A nanobody against a DRBM domain-containing protein, edit by edit

The target is a DRBM domain-containing protein from Agaricales, possibly one domain of a longer chain. Domains of this family typically bind double-stranded RNA.

Target sequence: MSTNQHFRMQLNNRCQYLGKSHKFEDSTTGPQHQPTWTSIAYVNGIEYGQGSGPSRDVAKERAAQQALNALG
Starting nanobody: QVQLQESGGGLVQAGGSLRLSCAGSGREFSRMDSAWFRQAPGKEREFVSSIDSDGGWTVYRDSVKGRFTIARDNAANAVYLQMNSLKPEDTAVYYCAAMNENSYDHYWGQGTQVTVSS

Predicted complex (target, then binder):
Amino acid sequence: MSTNQHFRMQLNNRCQYLGKSHKFEDSTTGPQHQPTWTSIAYVNGIEYGQGSGPSRDVAKERAAQQALNALG
Amino acid sequence: QVQLQESGGGLVQAGGSLRLSCAGSGREFSRMDSAWFRQAPGKEREFVSSIDSDGGWTVYRDSVKGRFTIARDNAANAVYLQMNSLKPEDTAVYYCAAMNENSYDHYWGQGTQVTVSS
Repeated sequence: MSTNQHFRMQLNNRCQYLGKSHKFEDSTTGPQHQPTWTSIAYVNGIEYGQGSGPSRDVAKERAAQQALNALG
Repeated sequence: QVQLQESGGGLVQAGGSLRLSCAGSGREFSRMDSAWFRQAPGKEREFVSSIDSDGGWTVYRDSVKGRFTIARDNAANAVYLQMNSLKPEDTAVYYCAAMNENSYDHYWGQGTQVTVSS
């Protein structure tokens, strides 16, 4: 069973419904061969979620999940 | 840049089956994750199912698990939703969506109507 619920696509859908913009900003920390990725999800320019993980995709999914939860 | 066209909707009696198709344009479609959403009148469009670009990872909303199957055929540039054991509450316009993970571009089809009569 996948833990990846495709939250990025679900966030896009929710934001279209609400008439709000969204975007992600990604960054890394730690050694370049094993970085920790962090992604911040913004809705209308306000931080709604943040996630971290071993890859950009994992970090974005975690940020999207948090943003979806915050949007209700 | 990418265009999506759904087909296969129609009227079916409860307990019946339909197979939806989403035809994608362009080579980029096979490198995108894809999903089906649906929207009943007066309701928010809701997630139904998704599939990774290579077909190895699928997700379903709880209410359709065991009844719906998402699949893709990248040689045909298409994604499918096999819908079995249909219920009146499955009545909705079904939309195909695709997302490019790197650019975060999202693409949506125009929708296909599914009507399940009791």

All structures here are computed models, and the binding outcomes are likewise computational estimates drawn from predicted interfaces; nothing has been measured.

The site centers on a target helix running from H6 to Y17, flanked by the loop S2 to Q5, the strand residues H22 to F24, and D57. It mixes polar side chains, two positively charged arginines (R8 and R14) and one greasy residue, M9. In the starting model, the binder's framework covers one end: E44 pairs with target R14, R45 hydrogen-bonds to N13 and Q16, and F37, F47 and W108 lie against the helix. The CDRs cover the rest. D33 meets H6, W57 and V59 reach the loop, M99 sits on R8 and M9, Y104 on F24, and H106 on M9 and N12. E101 lies near D57, which has the same charge.

Each variant below is compared with the baseline, the best design so far.

1. The first variant combines D33T in CDR1 with M99S in CDR3. D33 hydrogen-bonds to target H6, and M99 rests on R8 and M9. The pair is predicted to weaken binding, so the baseline stays the starting design. The model gives no dependable placement for T33 or S99, so the contacts cannot say which edit costs more.

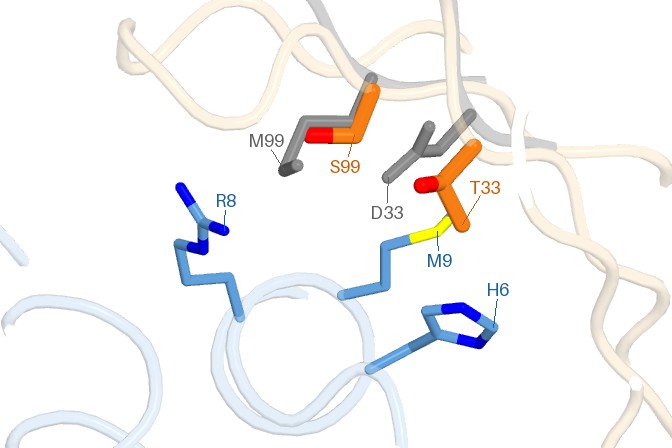
Close-up of D33T and M99S with target residues H6, R8 and M9; the old side chains are gray, the new ones orange and the target blue. The close-ups each come from a single predicted structure, whose polar contacts are dashed; the text counts only contacts that most of the models share.

2. This variant pairs D33T with Y104D in CDR3. D33 again starts on H6, while Y104 lies against target F24. The variant outperforms the baseline in silico by a wide margin and becomes the new baseline. T33 makes only slight contact with M9, but D104 forms salt bridges with R8 and K60. E101 gains a backbone hydrogen bond to R8, and the H106 side chain one to R8's backbone. A negative charge meeting two positive ones is a likely reason, though the edits were not separated.

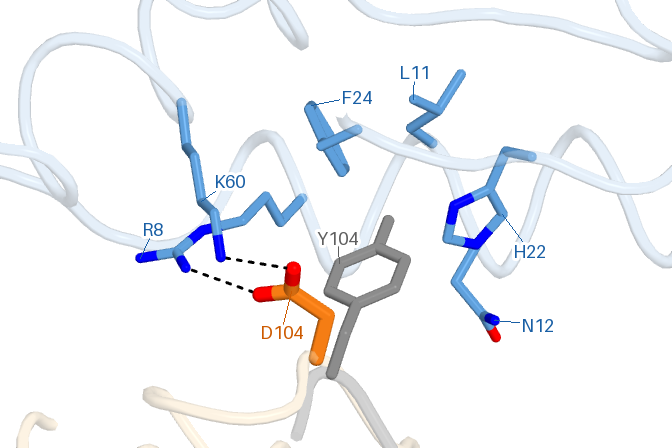
Close-up of Y104D with target residues R8, L11, N12, H22, F24 and K60.

3. Next come M99R and E101I, both in CDR3. M99 sits on R8 and M9; E101 holds R8 through its backbone, with its acid near D57. The variant ranks far worse, and the baseline is kept. R99 still lies on R8 and M9, but I101 only grazes D57, and D104 loses its salt bridge with R8. Placing a positive arginine beside positive R8 probably hurts.

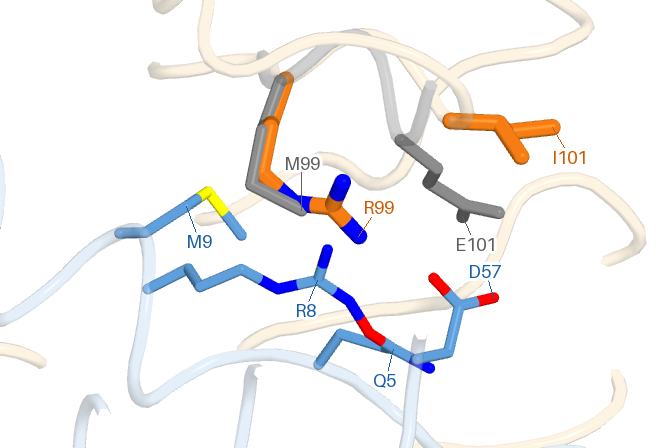
Close-up of M99R and E101I with target residues Q5, R8, M9 and D57.

4. Here G56S in CDR2 joins H106F in CDR3. G56 has no steady target contact; H106 hydrogen-bonds to R8's backbone and rests on M9 and N12. The model makes this variant less likely to bind, and the baseline does not change. S56 still finds no partner. F106 covers R8, M9, N12 and H22, yet its ring cannot replace the lost side-chain hydrogen bond, which may explain the result.

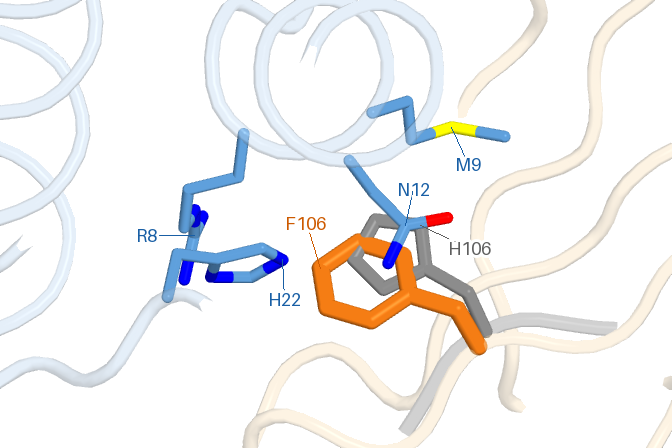
Close-up of H106F with target residues R8, M9, N12 and H22.

5. The edits are S50G in CDR2 and N102T in CDR3. S50 lightly touches H6, and N102 hydrogen-bonds to R56. Together they are predicted to be neutral, so the baseline remains. G50 still brushes H6, while T102 only skims R56 and K60. T33 and the backbones of S34 and I51 gain hydrogen bonds to H6, as E101 loses its bond to R8. Gains and losses may roughly cancel.

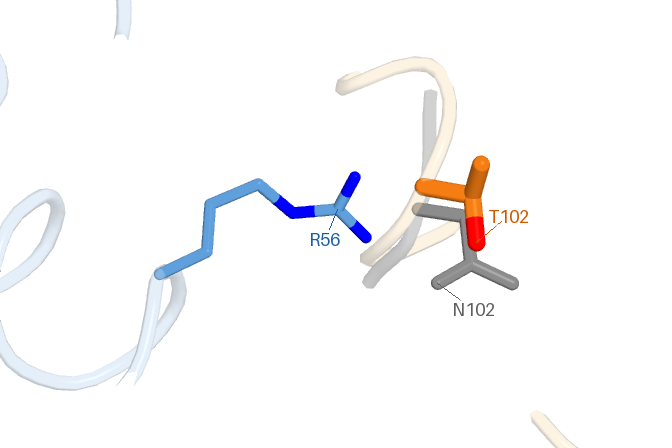
Close-up of N102T with target residue R56.

6. M99R returns, now with H106A. In the baseline, M99 covers R8 and M9, and H106 bonds to R8's backbone. The combination underperforms in silico, leaving the baseline in place. R99 reaches Q5 with a hydrogen bond, and T33 gains bonds to the backbones of T3 and Q5. But D104 loses its salt bridge with R8, and A106 keeps only a backbone bond to N12. Crowding R8 with another positive charge is again a plausible cost.

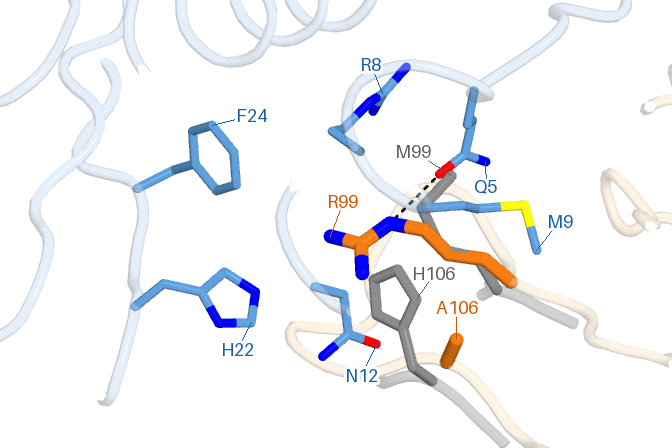
Close-up of M99R and H106A with target residues Q5, R8, M9, N12, H22 and F24.

7. This variant carries A98D and N102H, both in CDR3. A98 makes slight contact with M9, and N102 hydrogen-bonds to R56. It ranks worse than the baseline, which is retained. D98 touches M9 as lightly as before and H102 keeps the bond to R56; the one listed loss is H106's bond to R8's backbone. These contacts explain the drop only in part.

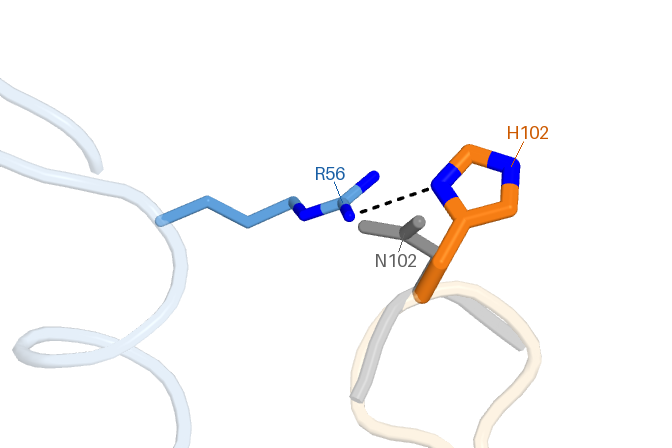
Close-up of N102H with target residue R56.

8. V59T in CDR2 is combined with M99N. V59 lies on H6, and M99 on R8 and M9. The pair is predicted to be strongly deleterious, and the baseline stands. T59 keeps its place on H6, while N99 holds M9 but not R8. Elsewhere, D104 loses its salt bridge with R8 and its contact with K60. Losing that charge pairing is the likeliest reason, whichever edit triggers it.

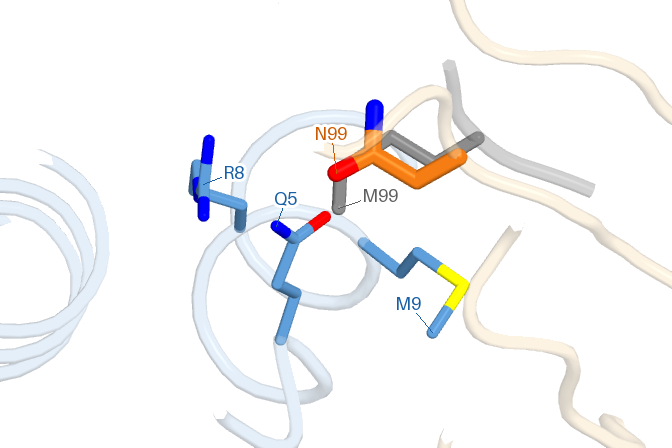
Close-up of M99N with target residues Q5, R8 and M9.

9. E101I is tried again, with D104A. E101 holds R8 by its backbone, and D104 bridges R8 and K60. Binding is predicted to weaken greatly, so neither edit is carried forward. I101 lies against D57, and A104 has no steady target contact. Alanine has no charge to offer R8 and K60, a probable part of the loss, although E101I may share in it.

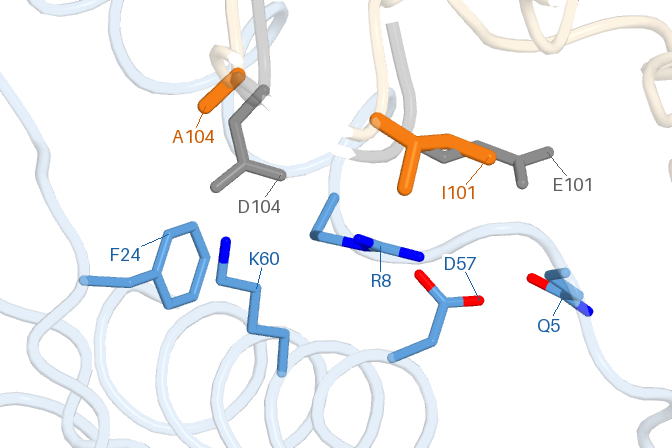
Close-up of E101I and D104A with target residues Q5, R8, F24, D57 and K60.

10. The edits are S34F in CDR1 and N102R in CDR3. S34 grazes M9, and N102 hydrogen-bonds to R56. The model ranks this variant level with the baseline, which is kept. F34 touches M9 no more than serine did, and R102 trades the R56 bond for light contact with K60. The bond from N102 therefore seems to contribute little.

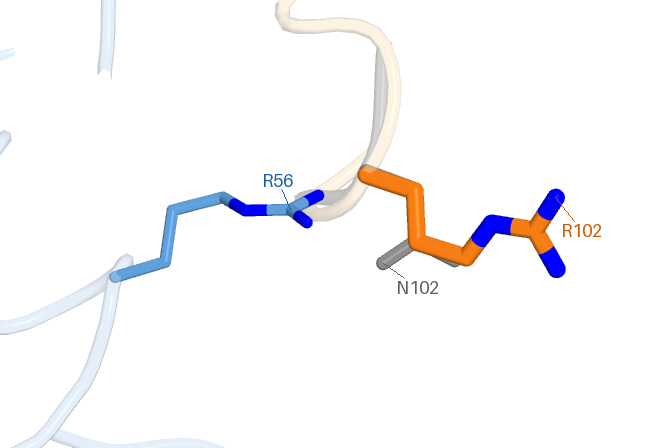
Close-up of N102R with target residue R56.

11. Two CDR2 edits, D52E and V59S, come together. D52 lightly touches S2, and V59 covers H6. Their combined effect is predicted to be negligible, and the baseline is unchanged. E52 now rests on Q5, as does T33, while S59 only brushes N4 and H6. The longer acid's added contact may offset the smaller side chain at 59.

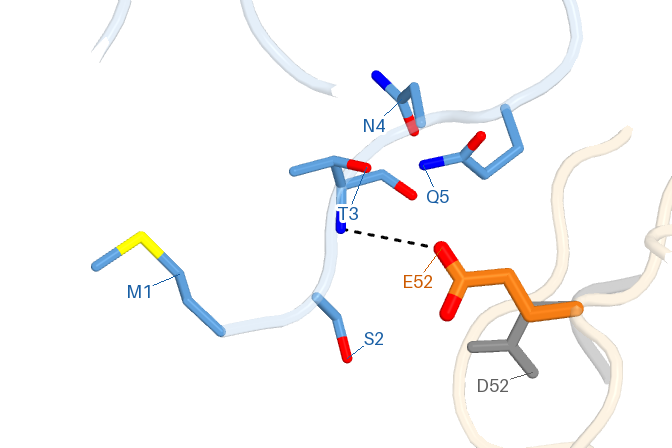
Close-up of D52E with target residues M1, S2, T3, N4 and Q5.

12. T33M is paired with A98I. Both T33 and A98 touch M9 only slightly. This variant is far less likely to bind, by the model, and the baseline stays put. M33 gains contact with H6 and M9, and I98 still grazes M9. E101 loses its backbone bond to R8, but that alone hardly accounts for so large a drop; the contacts leave it mostly unexplained.

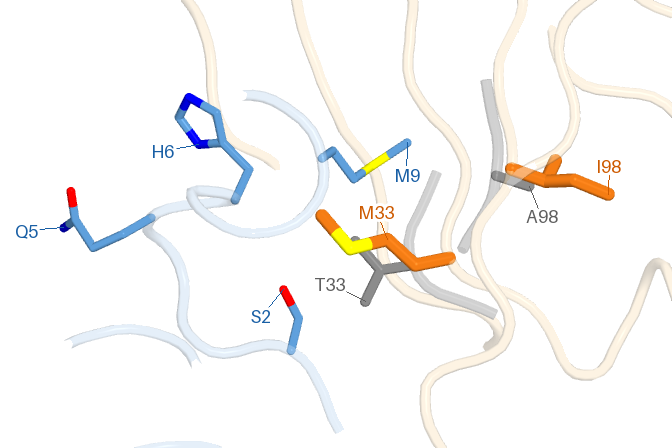
Close-up of T33M and A98I with target residues S2, Q5, H6 and M9.

13. Here D54S in CDR2 accompanies H106D in CDR3. D54 has no steady target contact; H106 bonds to R8's backbone and rests on M9 and N12. The pair is predicted to strengthen binding and becomes the new baseline. S54 skims S2, and D106 hydrogen-bonds to N12. T33 now bonds to the backbones of T3 and Q5, while E101 and W108 each lose a bond. A second acid near positive R8 may help, though D54S cannot be excluded.

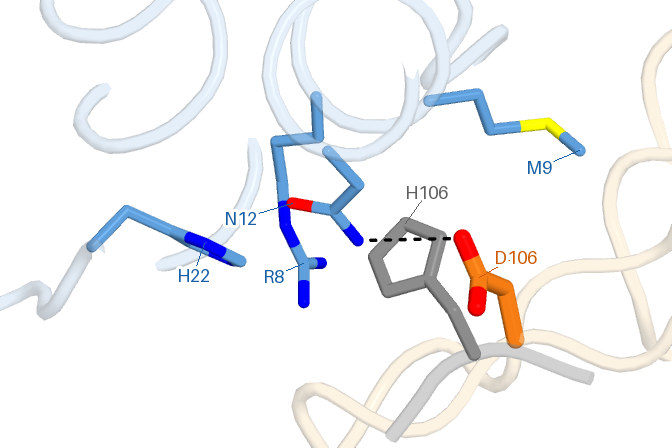
Close-up of H106D with target residues R8, M9, N12 and H22.

14. S50E is joined by D104E. In the current baseline, S50 hydrogen-bonds to N4, and D104 forms a salt bridge with R8. The variant ranks far worse, so S50 and D104 remain. Neither glutamate is placed reliably, so the new contacts are unknown. Glutamate has aspartate's charge but is longer, so size may matter at 104; the larger, charged side chain at 50 may be equally to blame.

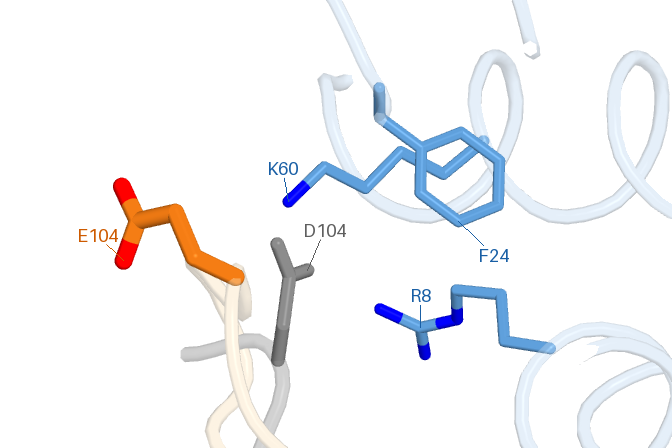
Close-up of D104E with target residues R8, F24 and K60.

15. The CDR2 edits S50D and D52K arrive together. S50 bonds to N4; D52 bonds to S2 and lies on N4. The model predicts a large loss of binding, and the baseline holds. No trustworthy position emerges for D50 or K52. Both edits change the charge beside a loop held by small polar contacts, which may be the problem, but the two effects cannot be told apart.

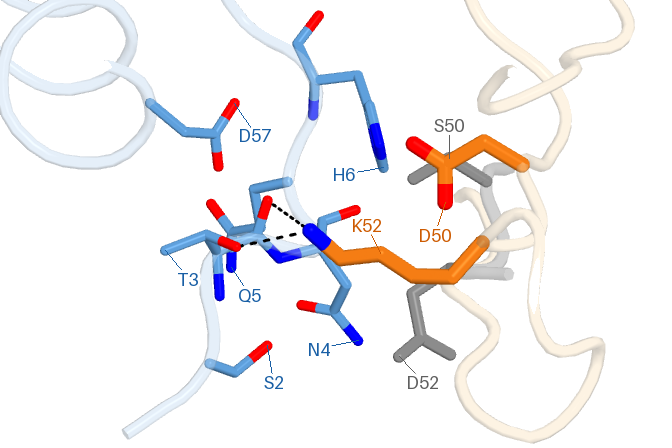
Close-up of D52K and S50D with target residues S2, T3, N4, Q5, H6 and D57.

16. M99W and E101K change two CDR3 positions. M99 covers Q5, R8 and M9; E101 rests on S2, its charge near that of D57. The variant underperforms the baseline, which carries on. The whole pose shifts: W99 lies on H6, R8 and M9, K101 meets D57, and S50 bonds to H6, but T33 loses its bonds to T3 and Q5. Lysine's opposite charge to D57 evidently does not compensate in the model, perhaps because bulky tryptophan disturbs the fit.

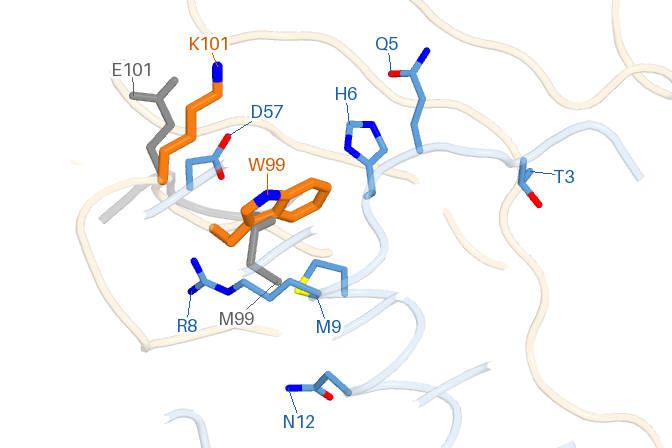
Close-up of M99W and E101K with target residues T3, Q5, H6, R8, M9, N12 and D57.

17. The edits are M99S and N102G. M99 covers Q5, R8 and M9, and N102 barely meets R56. Together they are predicted to be beneficial, and the variant becomes the baseline. S99 touches the same three residues lightly, and G102 has no steady partner. Yet E101 gains a hydrogen bond to Q5, and D106 settles against M9. Smaller side chains may give these neighbors room.

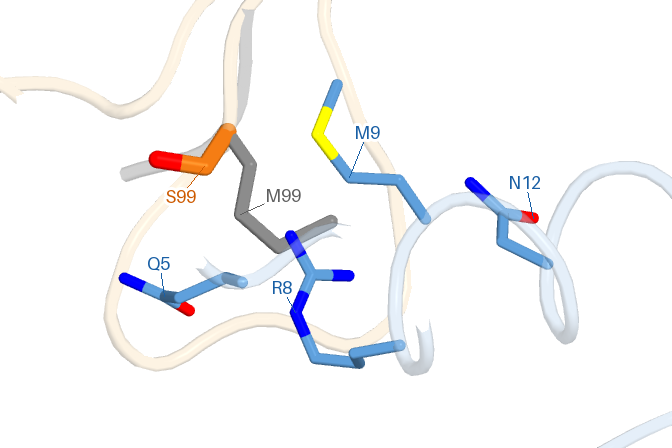
Close-up of M99S with target residues Q5, R8, M9 and N12.

18. This variant brings S50T and S53H, both in CDR2. S50 hydrogen-bonds to N4, and S53 grazes S2. It is predicted to bind much more weakly, and the baseline is not replaced. T50 shifts to H6, and H53 finds no steady contact. S99 gains bonds to Q5 and R8, but T33 loses its bonds to T3 and Q5. Threonine's extra bulk at 50 may upset the loop contacts, though S53H could contribute.

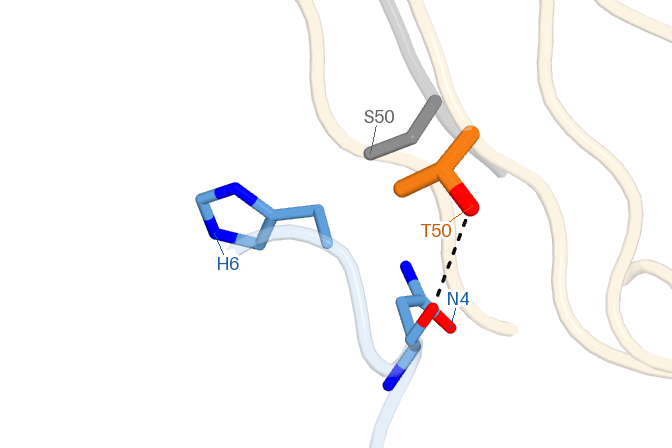
Close-up of S50T with target residues N4 and H6.

The best design overall is therefore the variant from paragraph 17, predicted to be far better than the start. It carries D33T, D54S, M99S, N102G, Y104D and H106D.

Final design: QVQLQESGGGLVQAGGSLRLSCAGSGREFSRMTSAWFRQAPGKEREFVSSIDSSGGWTVYRDSVKGRFTIARDNAANAVYLQMNSLKPEDTAVYYCAASNEGSDDDYWGQGTQVTVSS

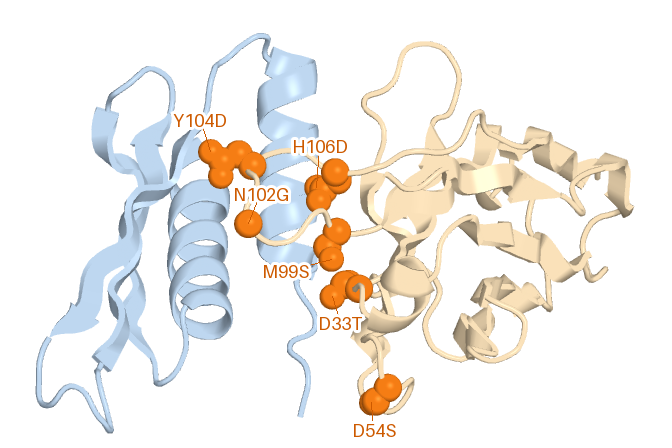
The whole final complex, with the target pale blue, the binder pale orange and the side chains that differ from the start shown as orange spheres.

What this target wants from a binder, as far as the predictions show, begins with acids in CDR3 facing its positive patch. Position 104 favors aspartate: alanine and glutamate both appear in much weaker variants, each with a partner edit. Position 106 also favors aspartate, which in the final model pairs with R8 and bonds to N12; phenylalanine and alanine fare worse in their pairs. In that model D104 instead meets H22, so the acids' roles shift as the interface changes.

Position 33 favors a small polar residue. Threonine bonds to the backbones of T3 and Q5, whereas methionine appears in a much weaker variant. Position 50 favors serine, which bonds to N4. Glycine is neutral in its pair, but aspartate, glutamate and threonine all accompany large losses. At 52, aspartate reaches S2 and N4; glutamate seems tolerable, while lysine is a poor prospect.

Position 99 seems to depend on its surroundings. Serine's pair fares poorly in the starting design but well once D104 and D106 are present, while arginine, asparagine and tryptophan appear only in weaker variants. Keep glutamate at 101, since the pairs with isoleucine and lysine all rank worse despite its closeness to D57. Position 102 is fairly forgiving: threonine, arginine and glycine appear in variants that hold level or improve, and only histidine's pair ranks worse.

The framework contacts, above all E44 with R14 and R45 with N13 and Q16, persist in the final model but were never edited, so their value is untested. The predictions favor keeping them, placing short acids near R8, using small polar side chains against the S2 to Q5 loop, and avoiding added positive charge beside R8. Every variant changed two positions at once, so single-edit versions would be the next thing to examine.